User: My target is a dienelactone hydrolase family protein from Pseudomonadota: MNEQTSGWIRLRAADGHGFRAYHAPARGEEIGRILLAPEIFGINRHIRAVCDGFAADGYRVVAPDLFERAEPAVELAYDEAGVARGRALKGRVSTDDALLDLTAALDALGGAAAMVGYCWGGSLTWMAAARLPLRAAIGYYGGDIGKNLDASPRAPTLLHFGEQDHAIPLSVAEAVRARHPTVAVHLYPAGHGFNCDERGSHHPASAALARTRTLGLLRAVF

My starting minibinder has 88 residues: MSEFSPEEIERLLRRLFSNKSFDIKDFLDRVFAGSSDEEEKEFAKEVLLELLEGFRNFYEKNRSNPEGYETAIKQLLQWFRAYLRVLR

Where does it sit?

Expert: Binder helices 3 and 4 cover the target's loops around Pro156 and Pro181, the strand containing Ala184, and the helix spanning Thr212 to Val221. Residues numbered above 88 are the target's. All structures and binding outcomes here are predictions, and experiments might disagree.

User: Phe43 touches Thr212. Trp79 contacts Pro156, Thr157, Ala184 and Leu217, and hydrogen-bonds to Thr182's backbone. Any binding penalty from threonine in place of Phe43 plus phenylalanine in place of Trp79?

Expert: Yes, a predicted penalty. Thr43 touches Arg213, while Phe79 keeps only Pro156 and Leu217. Losing tryptophan's broad ring and hydrogen bond may be responsible, though neither mutation is isolated.

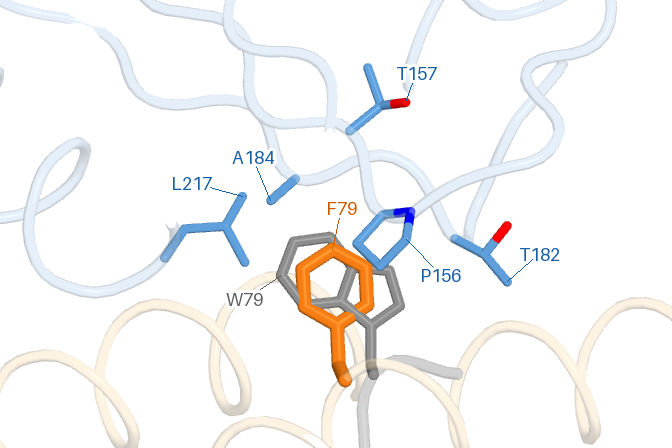
Phenylalanine (orange) in place of Trp79 (gray), with target residues including Pro156, Thr182 and Leu217 (blue). In every panel, a dashed line is a polar contact in that particular model; only those that persist from model to model count as bonds in the text.

User: Gln78 touches Pro156 and hydrogen-bonds to Arg154's backbone. Consider histidine in its place. Does it raise, lower, or preserve binding?

Expert: Lowers it, in the model. His78 keeps Pro156 but loses the hydrogen bond, perhaps because its ring cannot match glutamine's flexible reach.

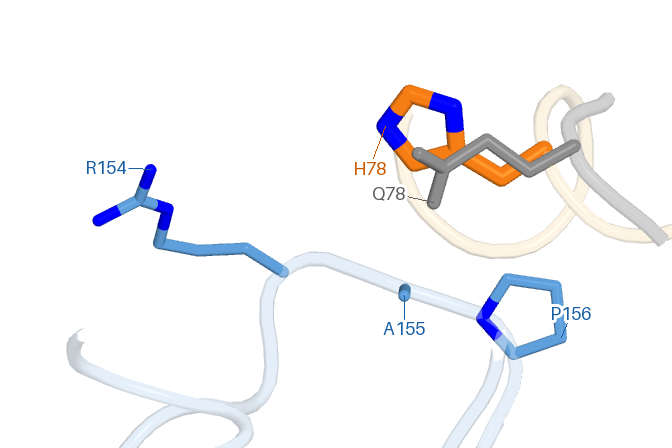
Histidine in place of Gln78, with Arg154, Ala155 and Pro156.

User: Ala82 grazes Ala220 and Val221; Arg85 has no lasting contact. Evaluate aspartate in place of Ala82 with lysine in place of Arg85.

Expert: This design probably falls far below the reference, which is still the starting sequence. No reliable bound arrangement emerges. My inference is that a charge at 82 suits those nonpolar neighbors poorly, but lysine could contribute.

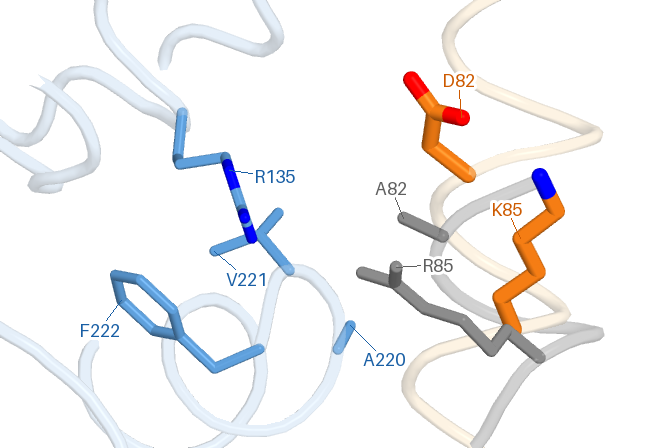
Aspartate in place of Ala82 and lysine in place of Arg85, overlaid on the earlier pose with Arg135, Ala220, Val221 and Phe222.

User: Tyr83 rests against Ala220. True or false: with tryptophan in its place, the design no longer binds as well as the reference.

Expert: True, it is predicted to bind less well. Trp83 still touches Ala220, so the contacts leave the loss unexplained.

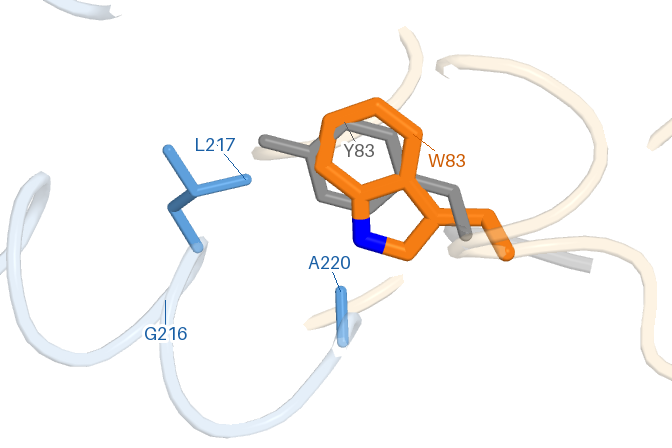
Tryptophan in place of Tyr83, with Gly216, Leu217 and Ala220.

User: Leu51 lies against Thr182, Val183 and Ala184, and Ala82 skims Ala220 and Val221. Does isoleucine in place of Leu51, with methionine in place of Ala82, hurt binding?

Expert: No, computed binding is essentially unchanged. Ile51 loses Val183, while Met82 contacts Pro156, Leu217, Ala220 and Val221. Elsewhere, Glu50 gains a salt bridge to Arg177 and Gln78 loses its hydrogen bond. Gains and losses may cancel; neither mutation is kept.

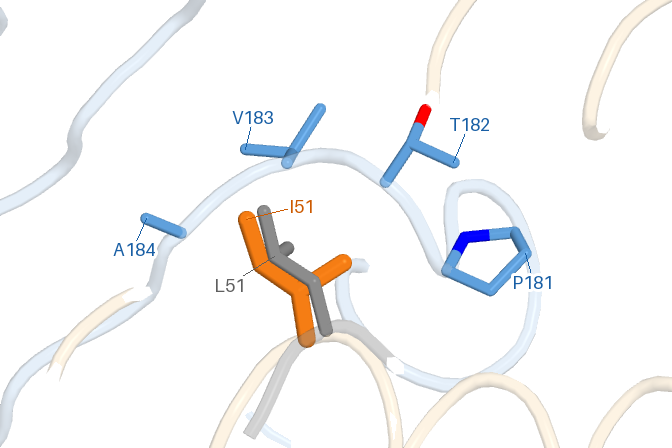
Isoleucine in place of Leu51, with Thr182, Val183 and Ala184.

User: Gly54, on helix 3, only brushes Pro181. Is glutamine in its place something I'd regret ordering?

Expert: No, it improves predicted binding and becomes the reference. Gln54 contacts Arg177 and Pro181 and hydrogen-bonds to the backbones of Pro181 and Val183. Its amide can both donate and accept hydrogen bonds, and this grip apparently outweighs losing Glu46's salt bridge to Arg213.

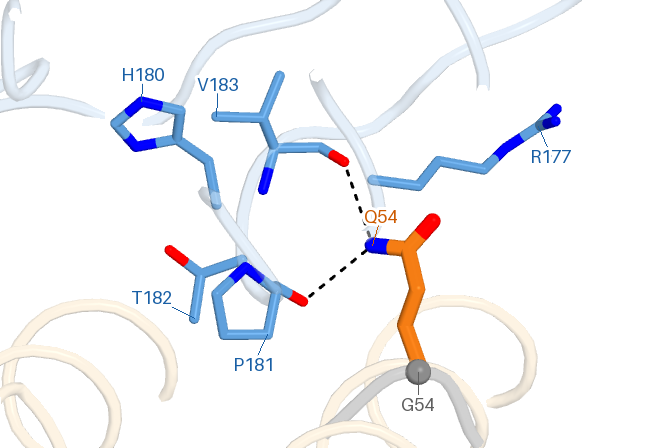
Glutamine in place of Gly54, with Arg177, Pro181 and Val183.

User: Given those two backbone bonds, any penalty from serine in place of Gln54?

Expert: Yes, a penalty is expected. Ser54 retains the bond to Pro181 but loses Val183 and Arg177, probably because it is too short to span the site.

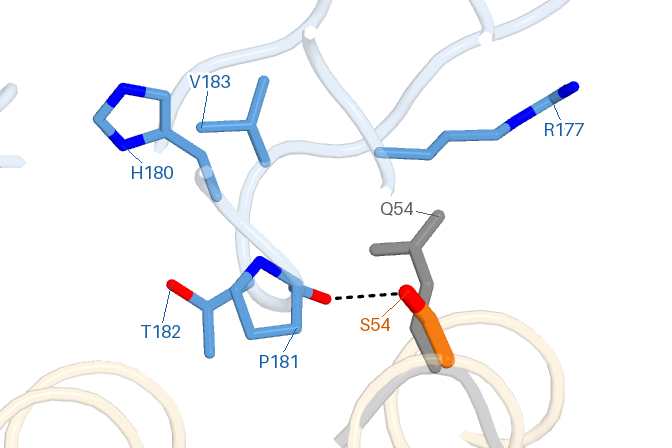
Serine in place of Gln54, with Arg177, Pro181 and Val183.

User: Glu8, on helix 1, has no stable target contact. Does glutamine in its place raise, lower, or preserve binding?

Expert: Preserves it, by prediction. Gln8 also sits away from the target, where its charge presumably matters little. The reference stands.

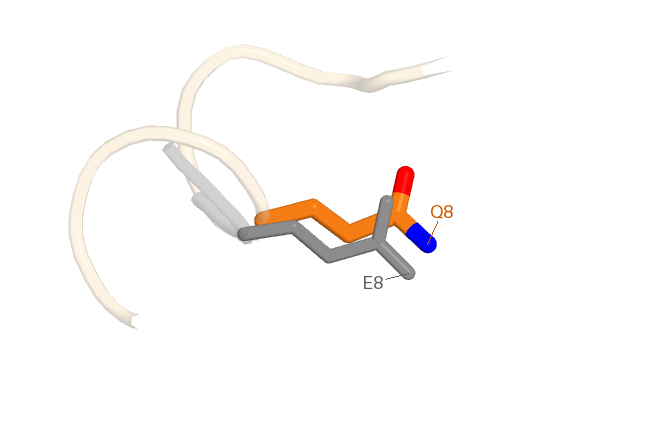
Glutamine in place of Glu8, with no target residue close enough to draw.

User: Glu50, on helix 3, lightly touches His186. Evaluate proline in its place.

Expert: It probably matches the reference and is not kept. Pro50 makes no persistent contact, and Glu40's salt bridge to Arg219 disappears. Proline often disrupts helices, but glutamate here may offer little to lose.

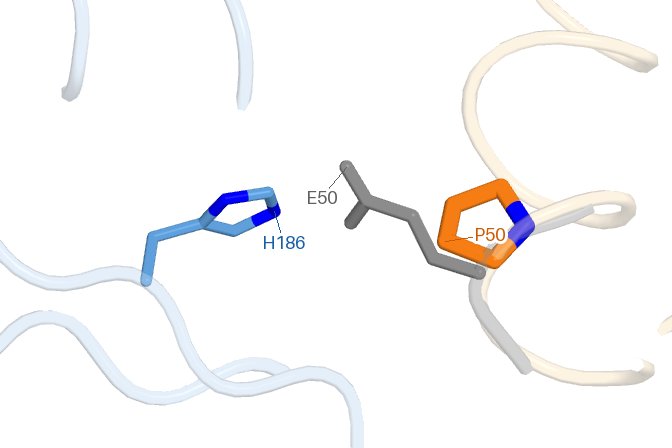
Proline in place of Glu50, with His186.

User: Phe43 now contacts Thr212, Arg213 and Gly216; Tyr83 touches Ala220. True or false: glutamate in place of Phe43 plus phenylalanine in place of Tyr83 weakens binding.

Expert: False; modelled binding is about as good, and the reference stays. Glu43 forms a salt bridge with Arg219, Glu46 regains Arg213, and Phe55 meets Pro181, possibly offsetting the lost packing. Phe83 keeps Ala220, suggesting the hydroxyl is dispensable.

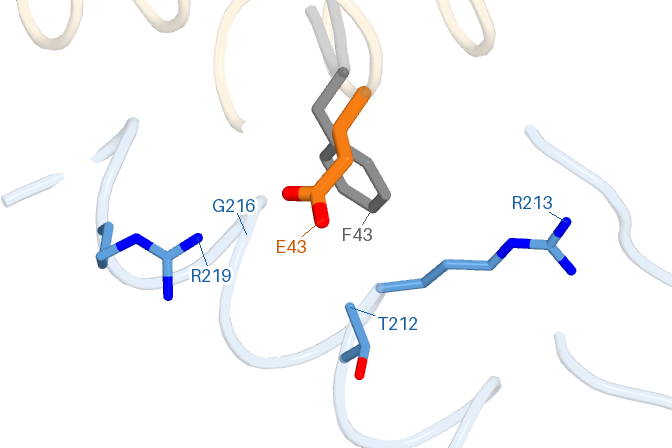
Glutamate in place of Phe43, with Thr212, Arg213, Gly216 and Arg219.

User: Gln75 hydrogen-bonds to Thr182 and to Pro153's backbone, and Phe43 has those same three contacts. Does leucine in place of Gln75, with isoleucine in place of Phe43, hurt binding?

Expert: No, it is predicted to help, and both join the reference. Leu75 trades the hydrogen bonds for packing against Arg154, Ala155 and Thr182. Ile43 touches Thr212, and Glu46's salt bridge returns. Leucine may cover these loops without the cost of stripping water from an amide, but the credit cannot be divided.

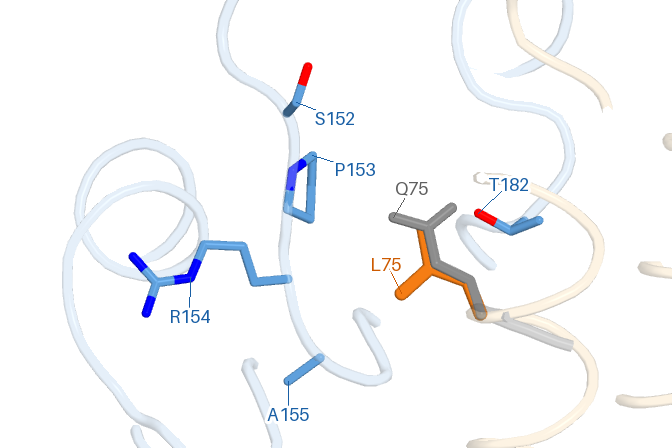
Leucine in place of Gln75, with Pro153, Arg154, Ala155 and Thr182.

User: Glu50 now grazes Val185 and His186. Would I regret ordering glutamine in its place?

Expert: No, computed binding improves, making this the reference. Gln50 lies against Ala184 and Val185 and hydrogen-bonds to Val185's backbone, while Glu46 gains contact with His186. Unlike glutamate, glutamine can donate a hydrogen bond, which likely suits this strand.

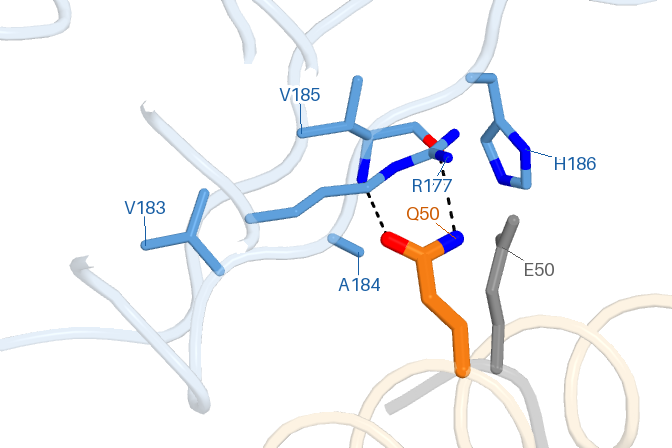
Glutamine in place of Glu50, with Ala184, Val185 and His186.

User: Trp79 retains its four packing partners and its bond to Thr182; Ala82 touches Ala220. Any penalty from threonine in place of Trp79 plus leucine in place of Ala82?

Expert: Yes, a modelled penalty. Thr79 scarcely reaches Pro156, though Leu82 contacts Ala220 and Val221. Nearby packing shifts too, with Leu76 losing Thr182. The missing tryptophan is again a plausible cause, without being isolated.

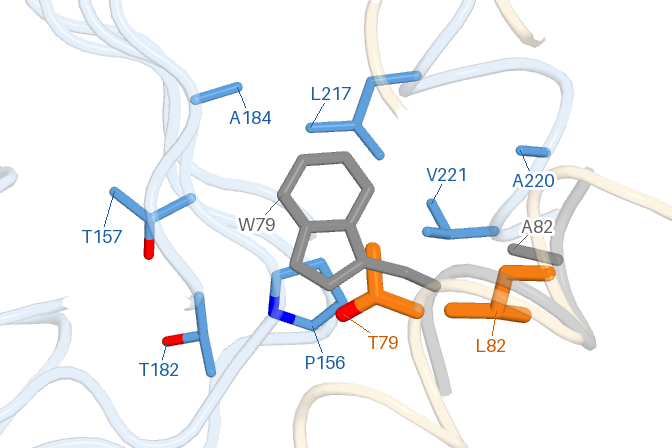
Threonine in place of Trp79 and leucine in place of Ala82, with Pro156, Thr182, Leu217 and Ala220.

User: Consider asparagine in place of Gln50, which holds Val185's backbone. Does binding rise, fall, or hold?

Expert: It is predicted to fall. Asn50 merely brushes His186, which Glu46 no longer contacts. One carbon shorter, the side chain apparently cannot deliver its amide to the backbone.

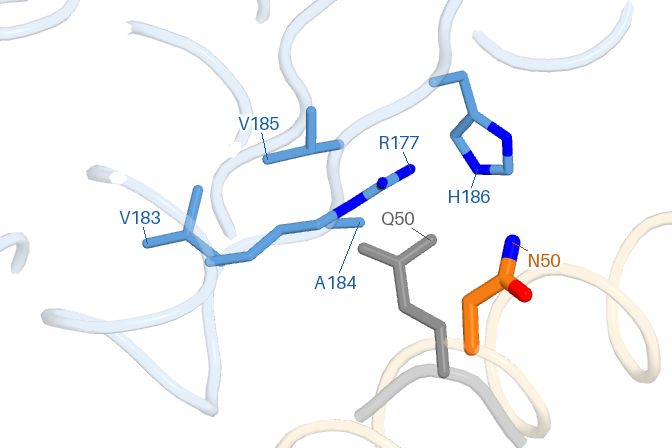
Asparagine in place of Gln50, with Ala184, Val185 and His186.

User: Ala72 skims Thr182; Val86 contacts Arg219 and Ala220. Evaluate serine in place of Ala72 with alanine in place of Val86.

Expert: It probably matches the reference, so neither is kept. Ser72 grazes Pro181 and Thr182, and Ala86 retains only Ala220. Both positions seem peripheral.

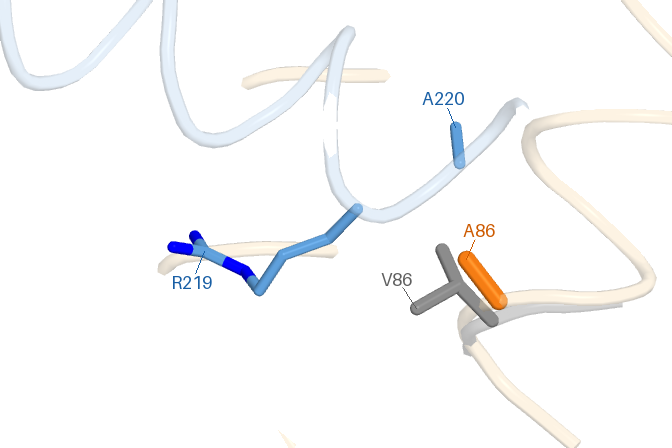
Alanine in place of Val86, with Arg219 and Ala220.

User: Which design is best overall?

Expert: The one carrying Ile43, Gln50, Gln54 and Leu75, predicted to bind far better than the start: MSEFSPEEIERLLRRLFSNKSFDIKDFLDRVFAGSSDEEEKEIAKEVLLQLLEQFRNFYEKNRSNPEGYETAIKLLLQWFRAYLRVLR

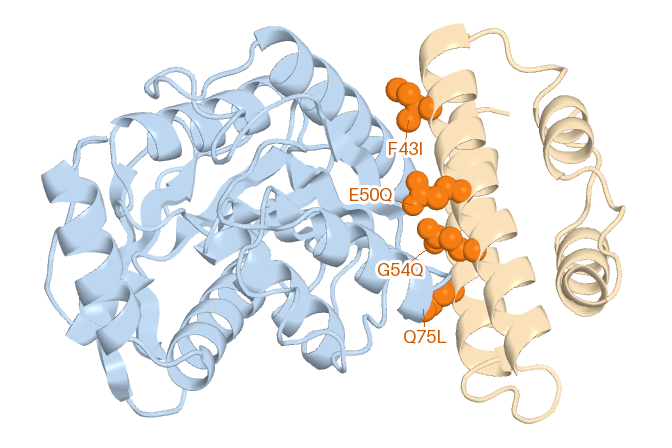
The final complex, with the target pale blue, the binder pale orange and the mutated side chains as orange spheres.

User: What does this target want from a binder?

Expert: The predictions favor glutamines at 50 and 54, long enough to hydrogen-bond to the target's backbone at Pro181, Val183 and Val185. Around them, they favor nonpolar packing from Leu51 and Trp79, plus Leu75 and Ile43 as a pair. Gln78 is preferred over histidine, and Tyr83 over tryptophan. Glu40 and Glu46 pair with target arginines, though those bridges appear expendable.

They argue against shortening the glutamines at 50 and 54 and, less certainly because those mutations come in pairs, against shrinking Trp79 or placing a negative charge at 82.